# A nanobody against ribosomal protein S20 from Rubrivirga

Target, 30S ribosomal protein S20: MPQHKSAAKRVRQDAKRRLRNRYQKVRLRTLVKEIQSETDPADAQAKLNAAKAQIDRLAGRRVVHPNTAARVKSQLERHVQTLG

Starting nanobody: QVQLVETGGGLVQAGGSLRLSCAASGRDFTPNLMAWFRQAPGTEREFVALINYDGRTRYADSVKGRFVISRDNDKNMAYLQMNSLKSEDTAIYYCGAALFDDDDEGTLPDYYDYWGQGTQVTVSS

This is the structural model for those sequences.
Amino acid sequence: MPQHKSAAKRVRQDAKRRLRNRYQKVRLRTLVKEIQSETDPADAQAKLNAAKAQIDRLAGRRVVHPNTAARVKSQLERHVQTLG
Amino acid sequence: QVQLVETGGGLVQAGGSLRLSCAASGRDFTPNLMAWFRQAPGTEREFVALINYDGRTRYADSVKGRFVISRDNDKNMAYLQMNSLKSEDTAIYYCGAALFDDDDEGTLPDYYDYWGQGTQVTVSS
Repeated sequence: MPQHKSAAKRVRQDAKRRLRNRYQKVRLRTLVKEIQSETDPADAQAKLNAAKAQIDRLAGRRVVHPNTAARVKSQLERHVQTLG
Repeated sequence: QVQLVETGGGLVQAGGSLRLSCAASGRDFTPNLMAWFRQAPGTEREFVALINYDGRTRYADSVKGRFVISRDNDKNMAYLQMNSLKSEDTAIYYCGAALFDDDDEGTLPDYYDYWGQGTQVTVSS
């Protein structure tokens, strides 16, 4: 049990954060798959822009390791360039 | 578009060794997590080992000390060195790949978006 009111608040906030982070990772994985299967360059670029923003946000909060983020962004950029 | 191909399976005597290879191919595909799973007849696909891009590994308890996973990032290859093989290791071995790493979720088959067709390993007593 929490030892102080501050500890109880931190446990509740940590649990909420953990669930949000998992949800955001699942959404990101789905978006990446959609980019990889997309054949229209304009649609792929729009999805790429959204994915890069989400990747950067998660990397800034250390939900995704910065090196992983950089590698995935580079891979997606190269993929979309091949469509155009 | 993404293809994983496992090789290196075969028939081997108990106590022997095998080395499995998994080639990941596909335009602009660099998996940050690669893993080996196995499935014996009548069972669910079982986690064996995983390795992330930076070389961090995790093993199932049943194979620790006997199996070593490795990867070659330049060739998009993953390897599983299997030593001291037992009859219980008999299974079809599958290579899985994912764009993002996660040591905990990576032990679950549903985490992986790409799979090879598998290679049979048979350990005779």

The site is largely helical. One stretch of the target presents Arg22, Lys25, Leu28, Arg29, Val32, Lys33 and Gln36; another runs from Val64, in a loop, through Thr68, Arg71, Val72 and Gln75 to Arg78 and His79. Numbering is sequential along each chain and follows no antibody scheme.

Every complex here is a model, and every binding outcome is a prediction drawn from it, not a measurement. Each mutant is compared with the reference, the best design so far. Swaps are always in the nanobody, and a swap is carried forward only where stated.

## The basic side chains around the site

The first mutant is Asn32Asp + Asp113Phe. Asn32, in CDR1, rests against the target's Thr68 and hydrogen-bonds to Arg71, while Asp113, in CDR3, forms salt bridges with Arg29 and Lys33. The pair is predicted to impair binding. Asp32 gains a salt bridge to Arg71 and a hydrogen bond to Thr68, but Phe113 merely leans on Lys33. The charge pairing lost may outweigh that gained.

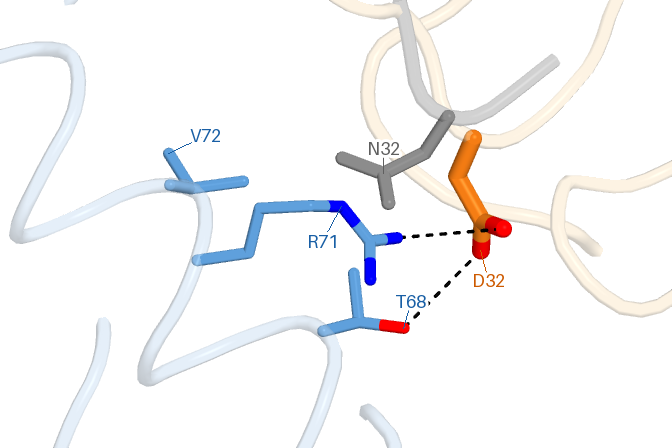
Asn32Asp beside the target's Thr68, Arg71 and Val72, with the old side chain gray, the new one orange and target residues blue. Only one of the repeated predictions is pictured each time, with dashes for its possible hydrogen bonds; a bond that most other predictions lack is treated as absent in the text.

Tyr53Gln + Glu105Asp changes a CDR2 ring lying against the target's Arg71 and a CDR3 acid paired with Arg22. It ranks lower, and the model cannot place it reliably. Losing the ring or shortening the acid's reach could each be responsible.

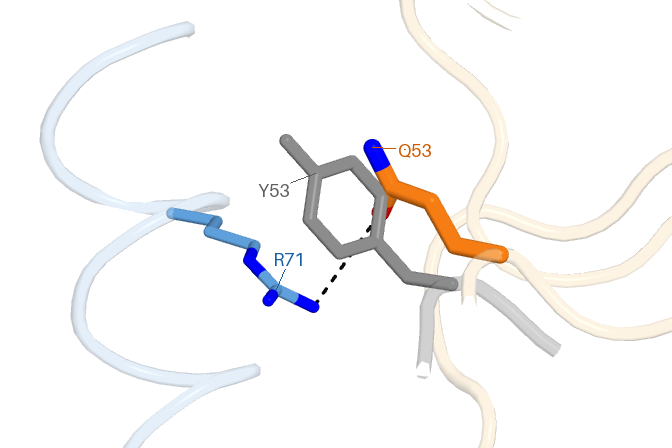
Tyr53Gln near the target's Arg71.

Asp28Thr replaces a CDR1 residue that forms a salt bridge with the target's Arg78. Predicted binding is essentially unchanged, and the starting design remains the reference. Thr28 only grazes Gln36, Gln75 and His79, but the nanobody's Phe29 and Asp101 gain contacts that may compensate.

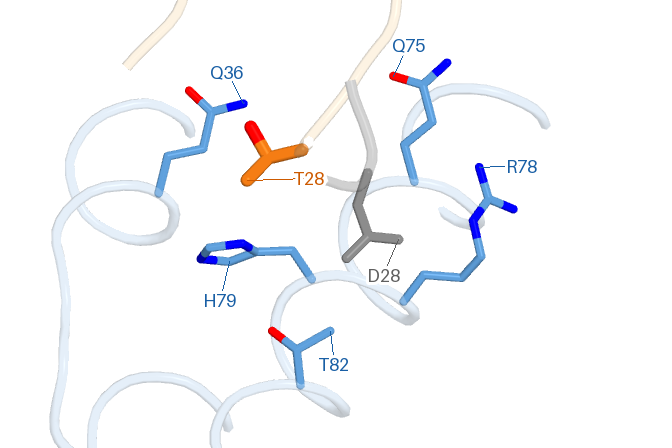
Asp28Thr with the target's Gln36, Gln75, Arg78, His79 and Thr82.

Asp102Pro alters the CDR3 partner of the target's Lys25. The calculation disfavors it. Proline hardly reaches the lysine, so the lost salt bridge is a likely cause, although proline also restricts the loop's backbone.

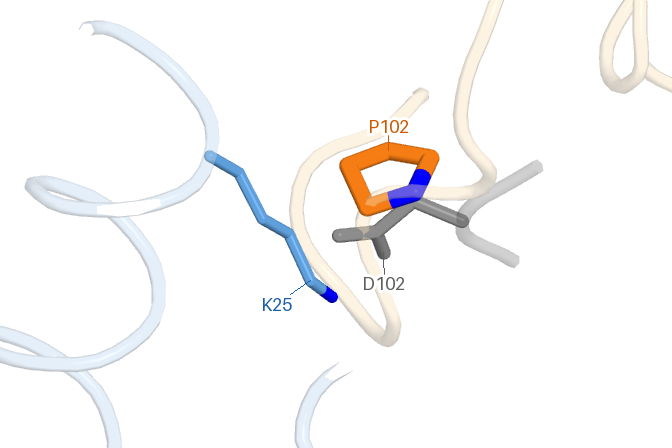
Asp102Pro near the target's Lys25.

In Phe29Arg + Asp113Trp, the nanobody's Phe29, which just brushes the target's Gln75, changes along with the acid facing Arg29 and Lys33. This mutant is predicted to bind worse. The new arginine meets Gln36, and Trp113 spreads over the target's Arg29, Val32 and Lys33. Broader contact may be poor payment for lost salt bridges, and the added positive charge may not suit so basic a surface.

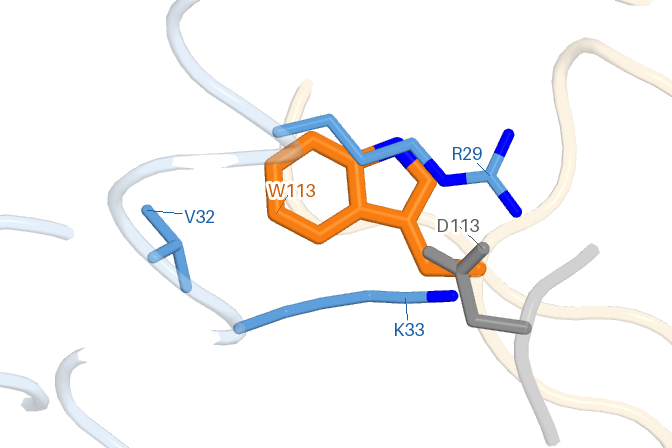
Asp113Trp with the target's Arg29, Val32 and Lys33.

Phe29Ile + Asp113Thr puts smaller residues at the same positions, opposite the target's Gln75 and its Arg29 and Lys33. It ranks below the reference. Ile29 sits against Gln75 and Thr113 against Lys33, without salt bridges. The missing charge is again a suspect, though the other swap may contribute.

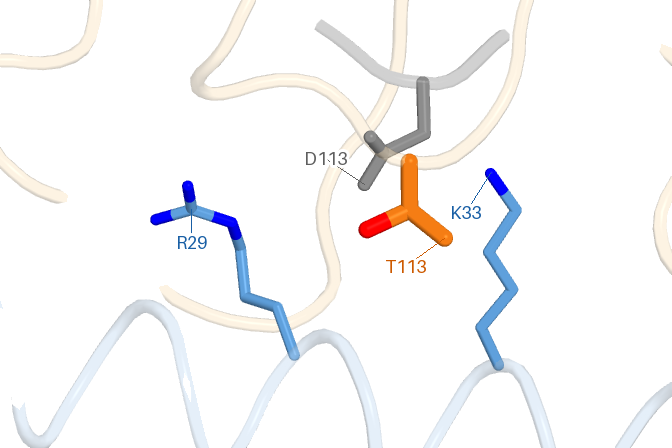
Asp113Thr with the target's Arg29 and Lys33.

## CDR3 and its neighbors between the helices

Leu99Asn + Pro109Ala changes two CDR3 residues. Leu99 loosely skirts the target's Val32, Gln36, Thr68, Val72 and Gln75, and Pro109 makes no lasting contact. The pair is predicted to improve binding and becomes the reference. Asn99 settles against Val32 and hydrogen-bonds to Gln36 and Gln75, while Asp113 gives up its salt bridge to Lys33. An amide, able to donate and accept hydrogen bonds, plausibly suits these glutamines better than leucine. Ala109 stays off the target but could affect the loop's shape.

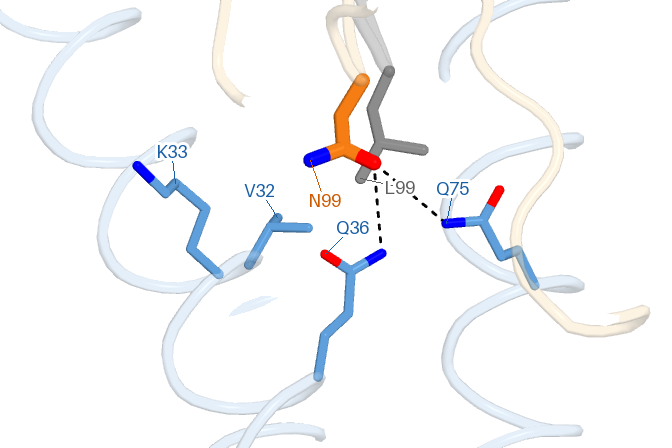
Leu99Asn among the target's Val32, Lys33, Gln36 and Gln75.

Next comes Phe100Tyr + Asp113Ser. Phe100, in CDR3, nestles among the target's Leu28, Arg29, Val32, Val64, Thr68 and Val72, and Asp113 still pairs with Arg29. The mutant is predicted to bind far worse, with no dependable pose. A hydroxyl may be hard to bury in this mostly nonpolar patch, but losing the acid could also account for the drop.

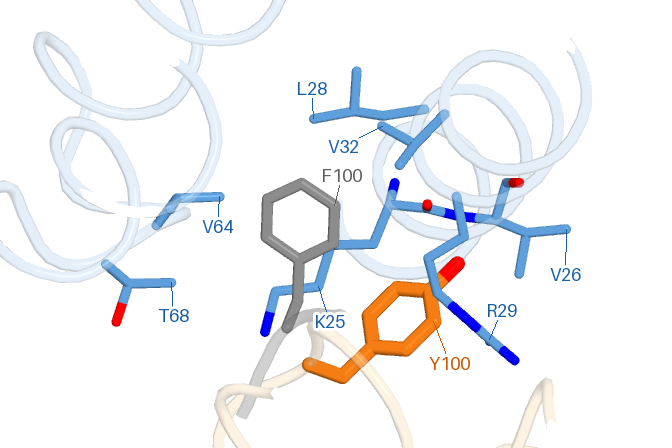
Phe100Tyr, with the variant laid onto the earlier design's pose, among target residues including Leu28, Arg29, Val32, Val64 and Thr68.

Asn32Leu + Tyr111Phe alters the asparagine at the target's Thr68 and Arg71, and a CDR3 tyrosine that holds Arg29 through packing and a backbone hydrogen bond. The calculation disfavors the pair. Phe111 preserves both interactions, whereas Leu32 touches Arg71 without bonding to it. The nanobody's Asp54 gains a salt bridge to Arg71, but Asn99 and Phe100 lose touch with the target's Val32. The contacts point tentatively to position 32.

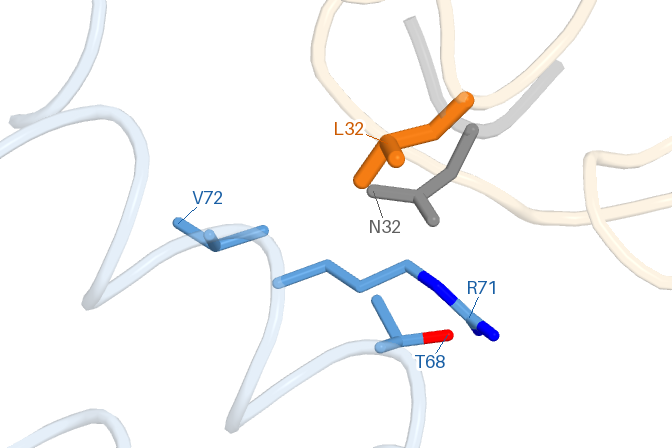
Asn32Leu beside the target's Thr68, Arg71 and Val72.

Asp101Gln + Glu105Trp replaces two CDR3 acids, the first hydrogen-bonded to the target's Thr68 and the second paired with Arg22. It ranks far lower, and its placement is uncertain. Removing negative charge while adding bulk probably suits this basic site poorly, though the two effects cannot be separated.

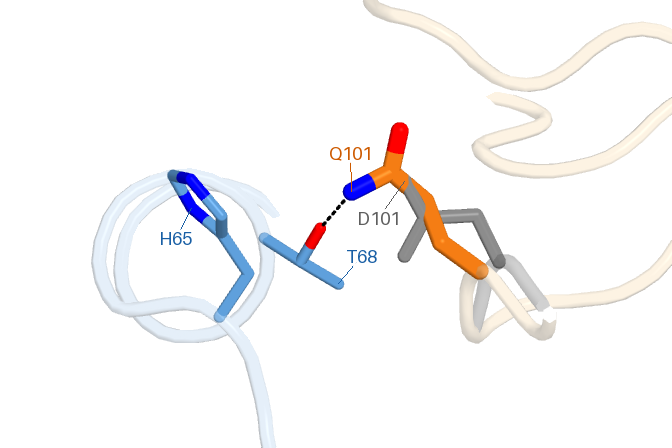
Asp101Gln near the target's His65 and Thr68.

Arg56Lys changes a CDR2 residue that has no persistent contact with the target. The swap is predicted to improve binding and joins the reference. Lys56 also stays clear of the target, so the contacts do not explain the gain.

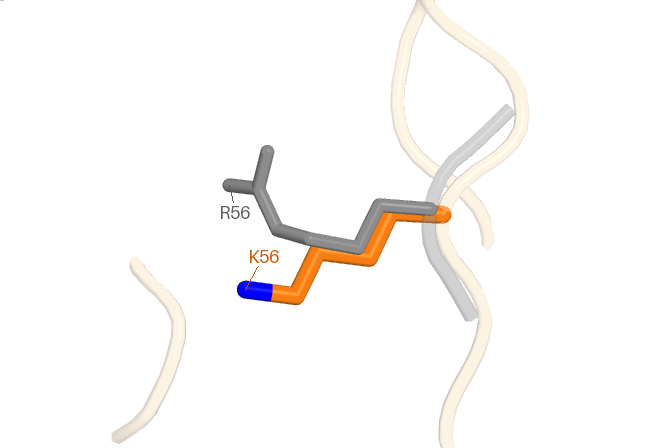
Arg56Lys, with no target residue close enough to be drawn.

Asn32Asp + Asp113Pro returns to the asparagine at the target's Thr68 and Arg71, and to the acid that now pairs with Arg29 and meets Lys33 through packing and a backbone hydrogen bond. The pair is predicted to impair binding severely. Asp32 again bonds to Thr68 and Arg71, and Pro113 keeps the Lys33 contacts, but the Arg29 salt bridge is gone. Asn99 also loses Gln36, and Phe100 shifts from the target's Arg29 and Val32 toward Ile55, suggesting a wider disturbance of CDR3.

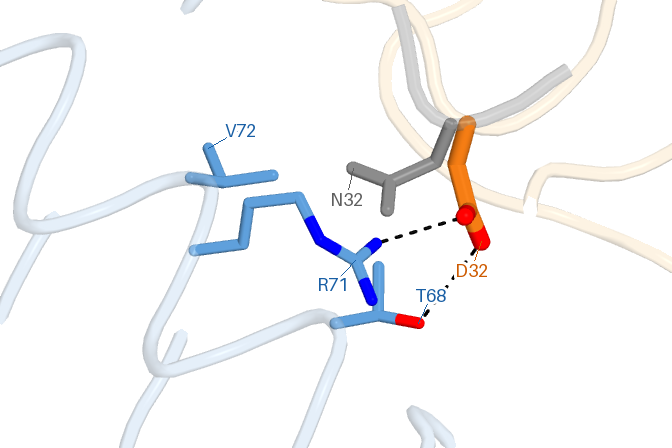
Asn32Asp with the target's Thr68, Arg71 and Val72.

Asn99Thr changes only the residue that touches the target's Val32 and hydrogen-bonds to Gln36 and Gln75. It is predicted to bind worse. Threonine contacts Val32 and Val72 but bonds to neither glutamine. Like leucine, it lacks the amide, which supports the inference that those hydrogen bonds matter.

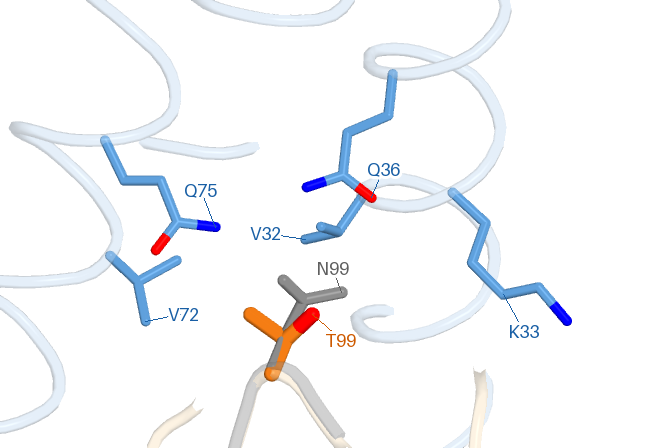
Asn99Thr among the target's Val32, Lys33, Gln36, Val72 and Gln75.

Asp113Phe, this time alone, replaces the residue paired with the target's Arg29 and resting on Lys33. The calculation strongly disfavors it. Phe113 makes only a backbone hydrogen bond to Arg29, and both Asn99 and Phe100 lose contacts. Here the cost belongs to position 113. Every replacement tried there removes the Arg29 salt bridge, which probably helps hold CDR3 in place.

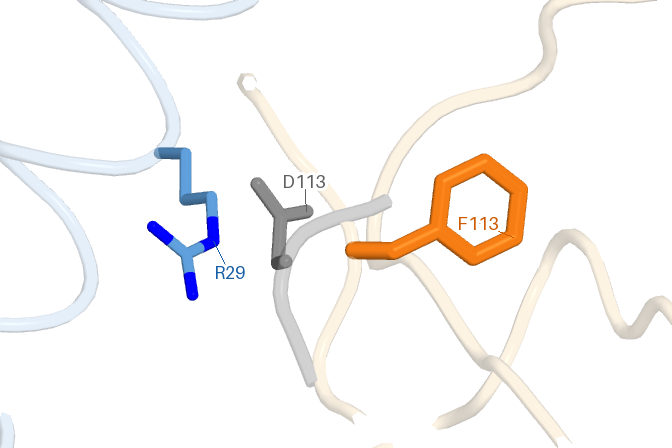
Asp113Phe near the target's Arg29, with the old binder laid onto the new pose.

Asn32Gly removes the side chain that lies against the target's Thr68 and hydrogen-bonds to Arg71. The mutant ranks lower. Glycine scarcely meets Arg71, and new interactions elsewhere, including a salt bridge from Asp101 to that arginine, do not make up the difference. A small polar side chain seems useful here. Aspartate also fits that description, but it appears only alongside swaps at 113, so its own effect is unknown.

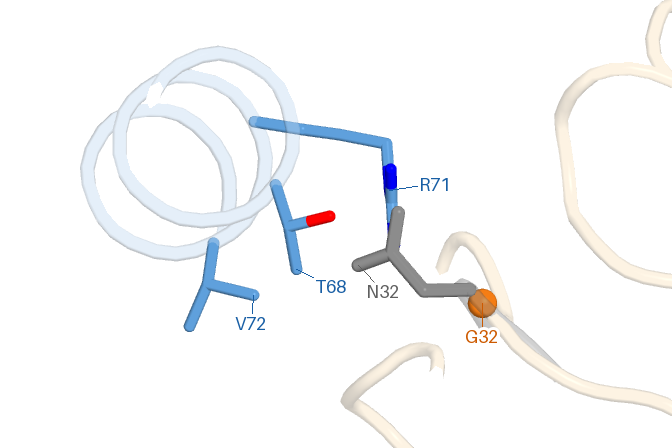
Asn32Gly beside the target's Thr68, Arg71 and Val72.

Phe100Glu + Tyr114Phe changes the ring set among the target's Leu28, Val32, Val64 and Val72, and a CDR3 tyrosine that touches and hydrogen-bonds to Gln36. Predicted binding is much worse, and no trustworthy pose emerges. Burying a carboxylate among nonpolar residues is generally costly, even on a basic target, and the loss of the tyrosine hydroxyl may add to the penalty.

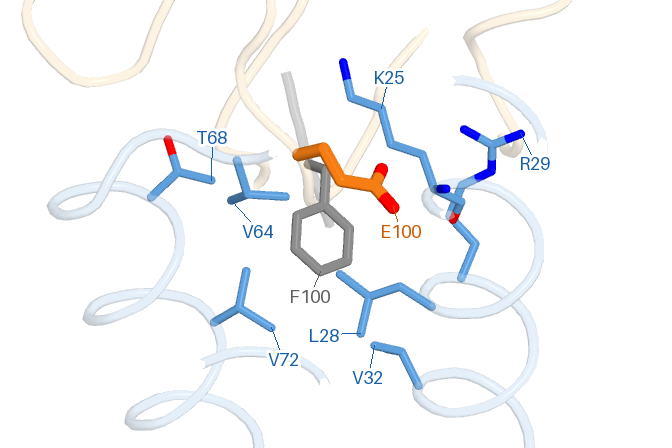
Phe100Glu among the target's Lys25, Leu28, Arg29, Val32, Val64, Thr68 and Val72.

## CDR1 along the helix from Thr68 to His79

Asp28Thr + Asn52Ser combines a swap seen earlier with one in CDR2. In the current reference, Asp28 lies against the target's Arg78 and His79 without a salt bridge, and Asn52 has no stable contact. The calculation favors the pair, and both swaps enter the reference. Thr28 keeps the same neighbors, Ser52 stays off the target, and the nanobody's Thr30 gains a hydrogen bond to Arg78. That bond may help, but Asp28Thr alone was neutral in the starting design, so neither swap can be given the credit.

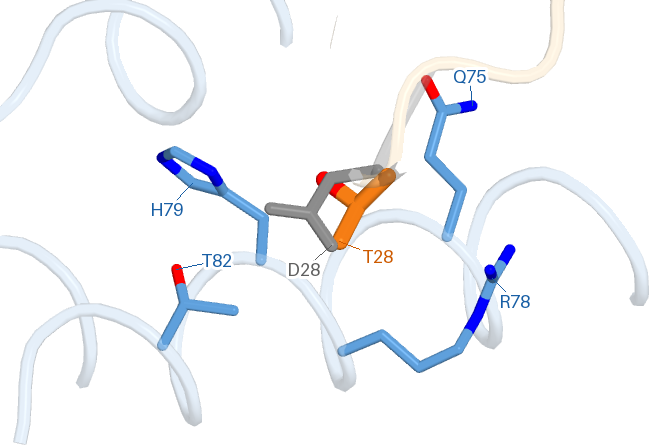
Asp28Thr with the target's Gln75, Arg78, His79 and Thr82.

In Thr30Tyr + Tyr53Asp, the CDR1 threonine being replaced touches the target's Gln75, bonds to it through the backbone and hydrogen-bonds to Arg78; Tyr53 lies along Arg71. The mutant ranks far lower and cannot be placed with confidence. A large ring at 30 may crowd the helix, and aspartate at 53, like glutamine earlier, offers the arginine no aromatic face.

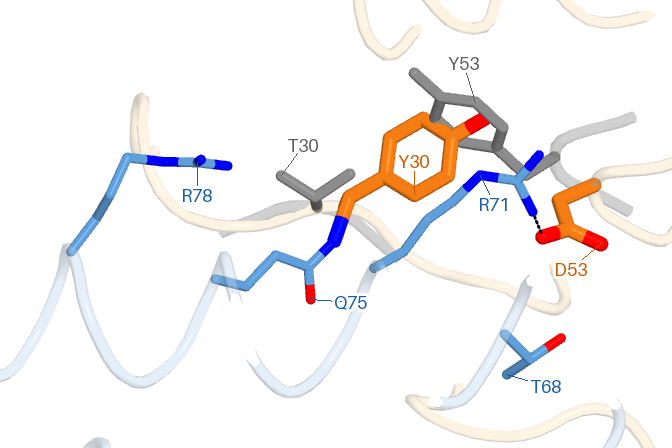
Thr30Tyr + Tyr53Asp with the target's Thr68, Arg71, Gln75 and Arg78.

Thr28Gly + Asp101Gly removes the side chain resting on the target's Arg78 and His79 and the one hydrogen-bonded to Thr68. It is predicted to bind far worse, and its pose is unresolved. Besides erasing those contacts, the glycines may make both loops more flexible and costlier to order on binding.

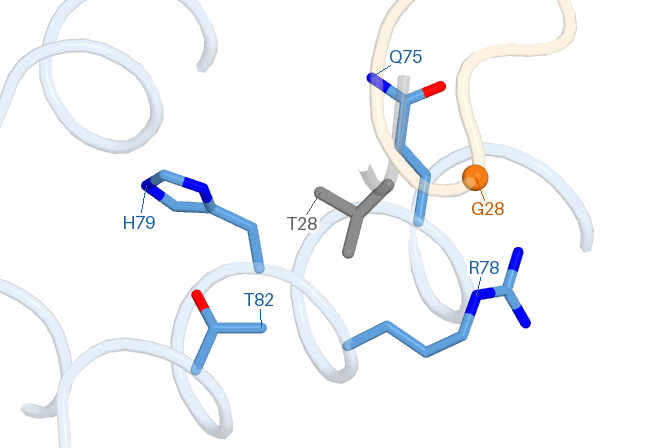
Thr28Gly near the target's Gln75, Arg78, His79 and Thr82.

## The whole interface

The best design carries Asp28Thr + Asn52Ser + Arg56Lys + Leu99Asn + Pro109Ala. It is predicted to bind far better than the starting nanobody, and its interface is modeled with confidence.

Final nanobody: QVQLVETGGGLVQAGGSLRLSCAASGRTFTPNLMAWFRQAPGTEREFVALISYDGKTRYADSVKGRFVISRDNDKNMAYLQMNSLKSEDTAIYYCGAANFDDDDEGTLADYYDYWGQGTQVTVSS

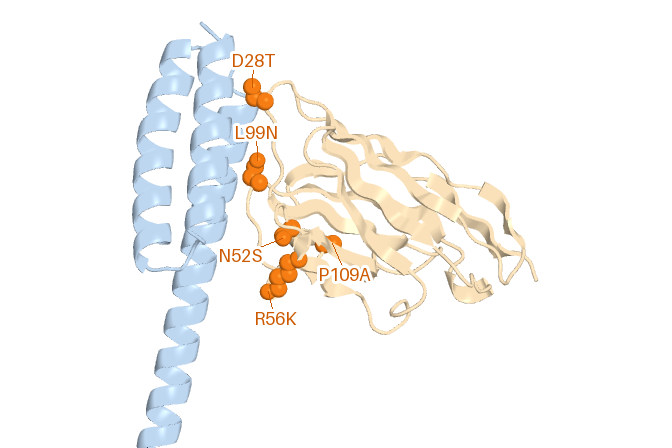
The final complex, with the target pale blue, the nanobody pale orange and the side chains that differ from the start as orange spheres.

For this target, the predictions favor a nonpolar center surrounded by acids and hydrogen-bonding groups. In CDR3, Phe100 fills the patch formed by the target's Leu28, Val32, Val64 and Val72. Beside it, position 99 favors an amide that can reach Gln36. Single swaps support acids at 113 and 102, facing the target's Arg29 and Lys25. The nanobody's Tyr111 against Arg29, Tyr114 at Gln36 and Asp101 at Thr68 complete the loop's contacts, though none is tested alone.

Along the other helix, the favored design has a small polar side chain, Asn32, at the target's Thr68 and Arg71, with the ring of Tyr53 and the charge of Asp54 also meeting that arginine. Compact threonines at 28 and 30 lie along the target's Gln75, Arg78 and His79.

The predictions argue most clearly against removing the acids at 113 and 102, replacing Asn99 with threonine, or cutting Asn32 back to glycine. Paired swaps also caution, less directly, against polar groups at 100, bulk at 30, loss of the ring at 53 and glycines at 28 and 101.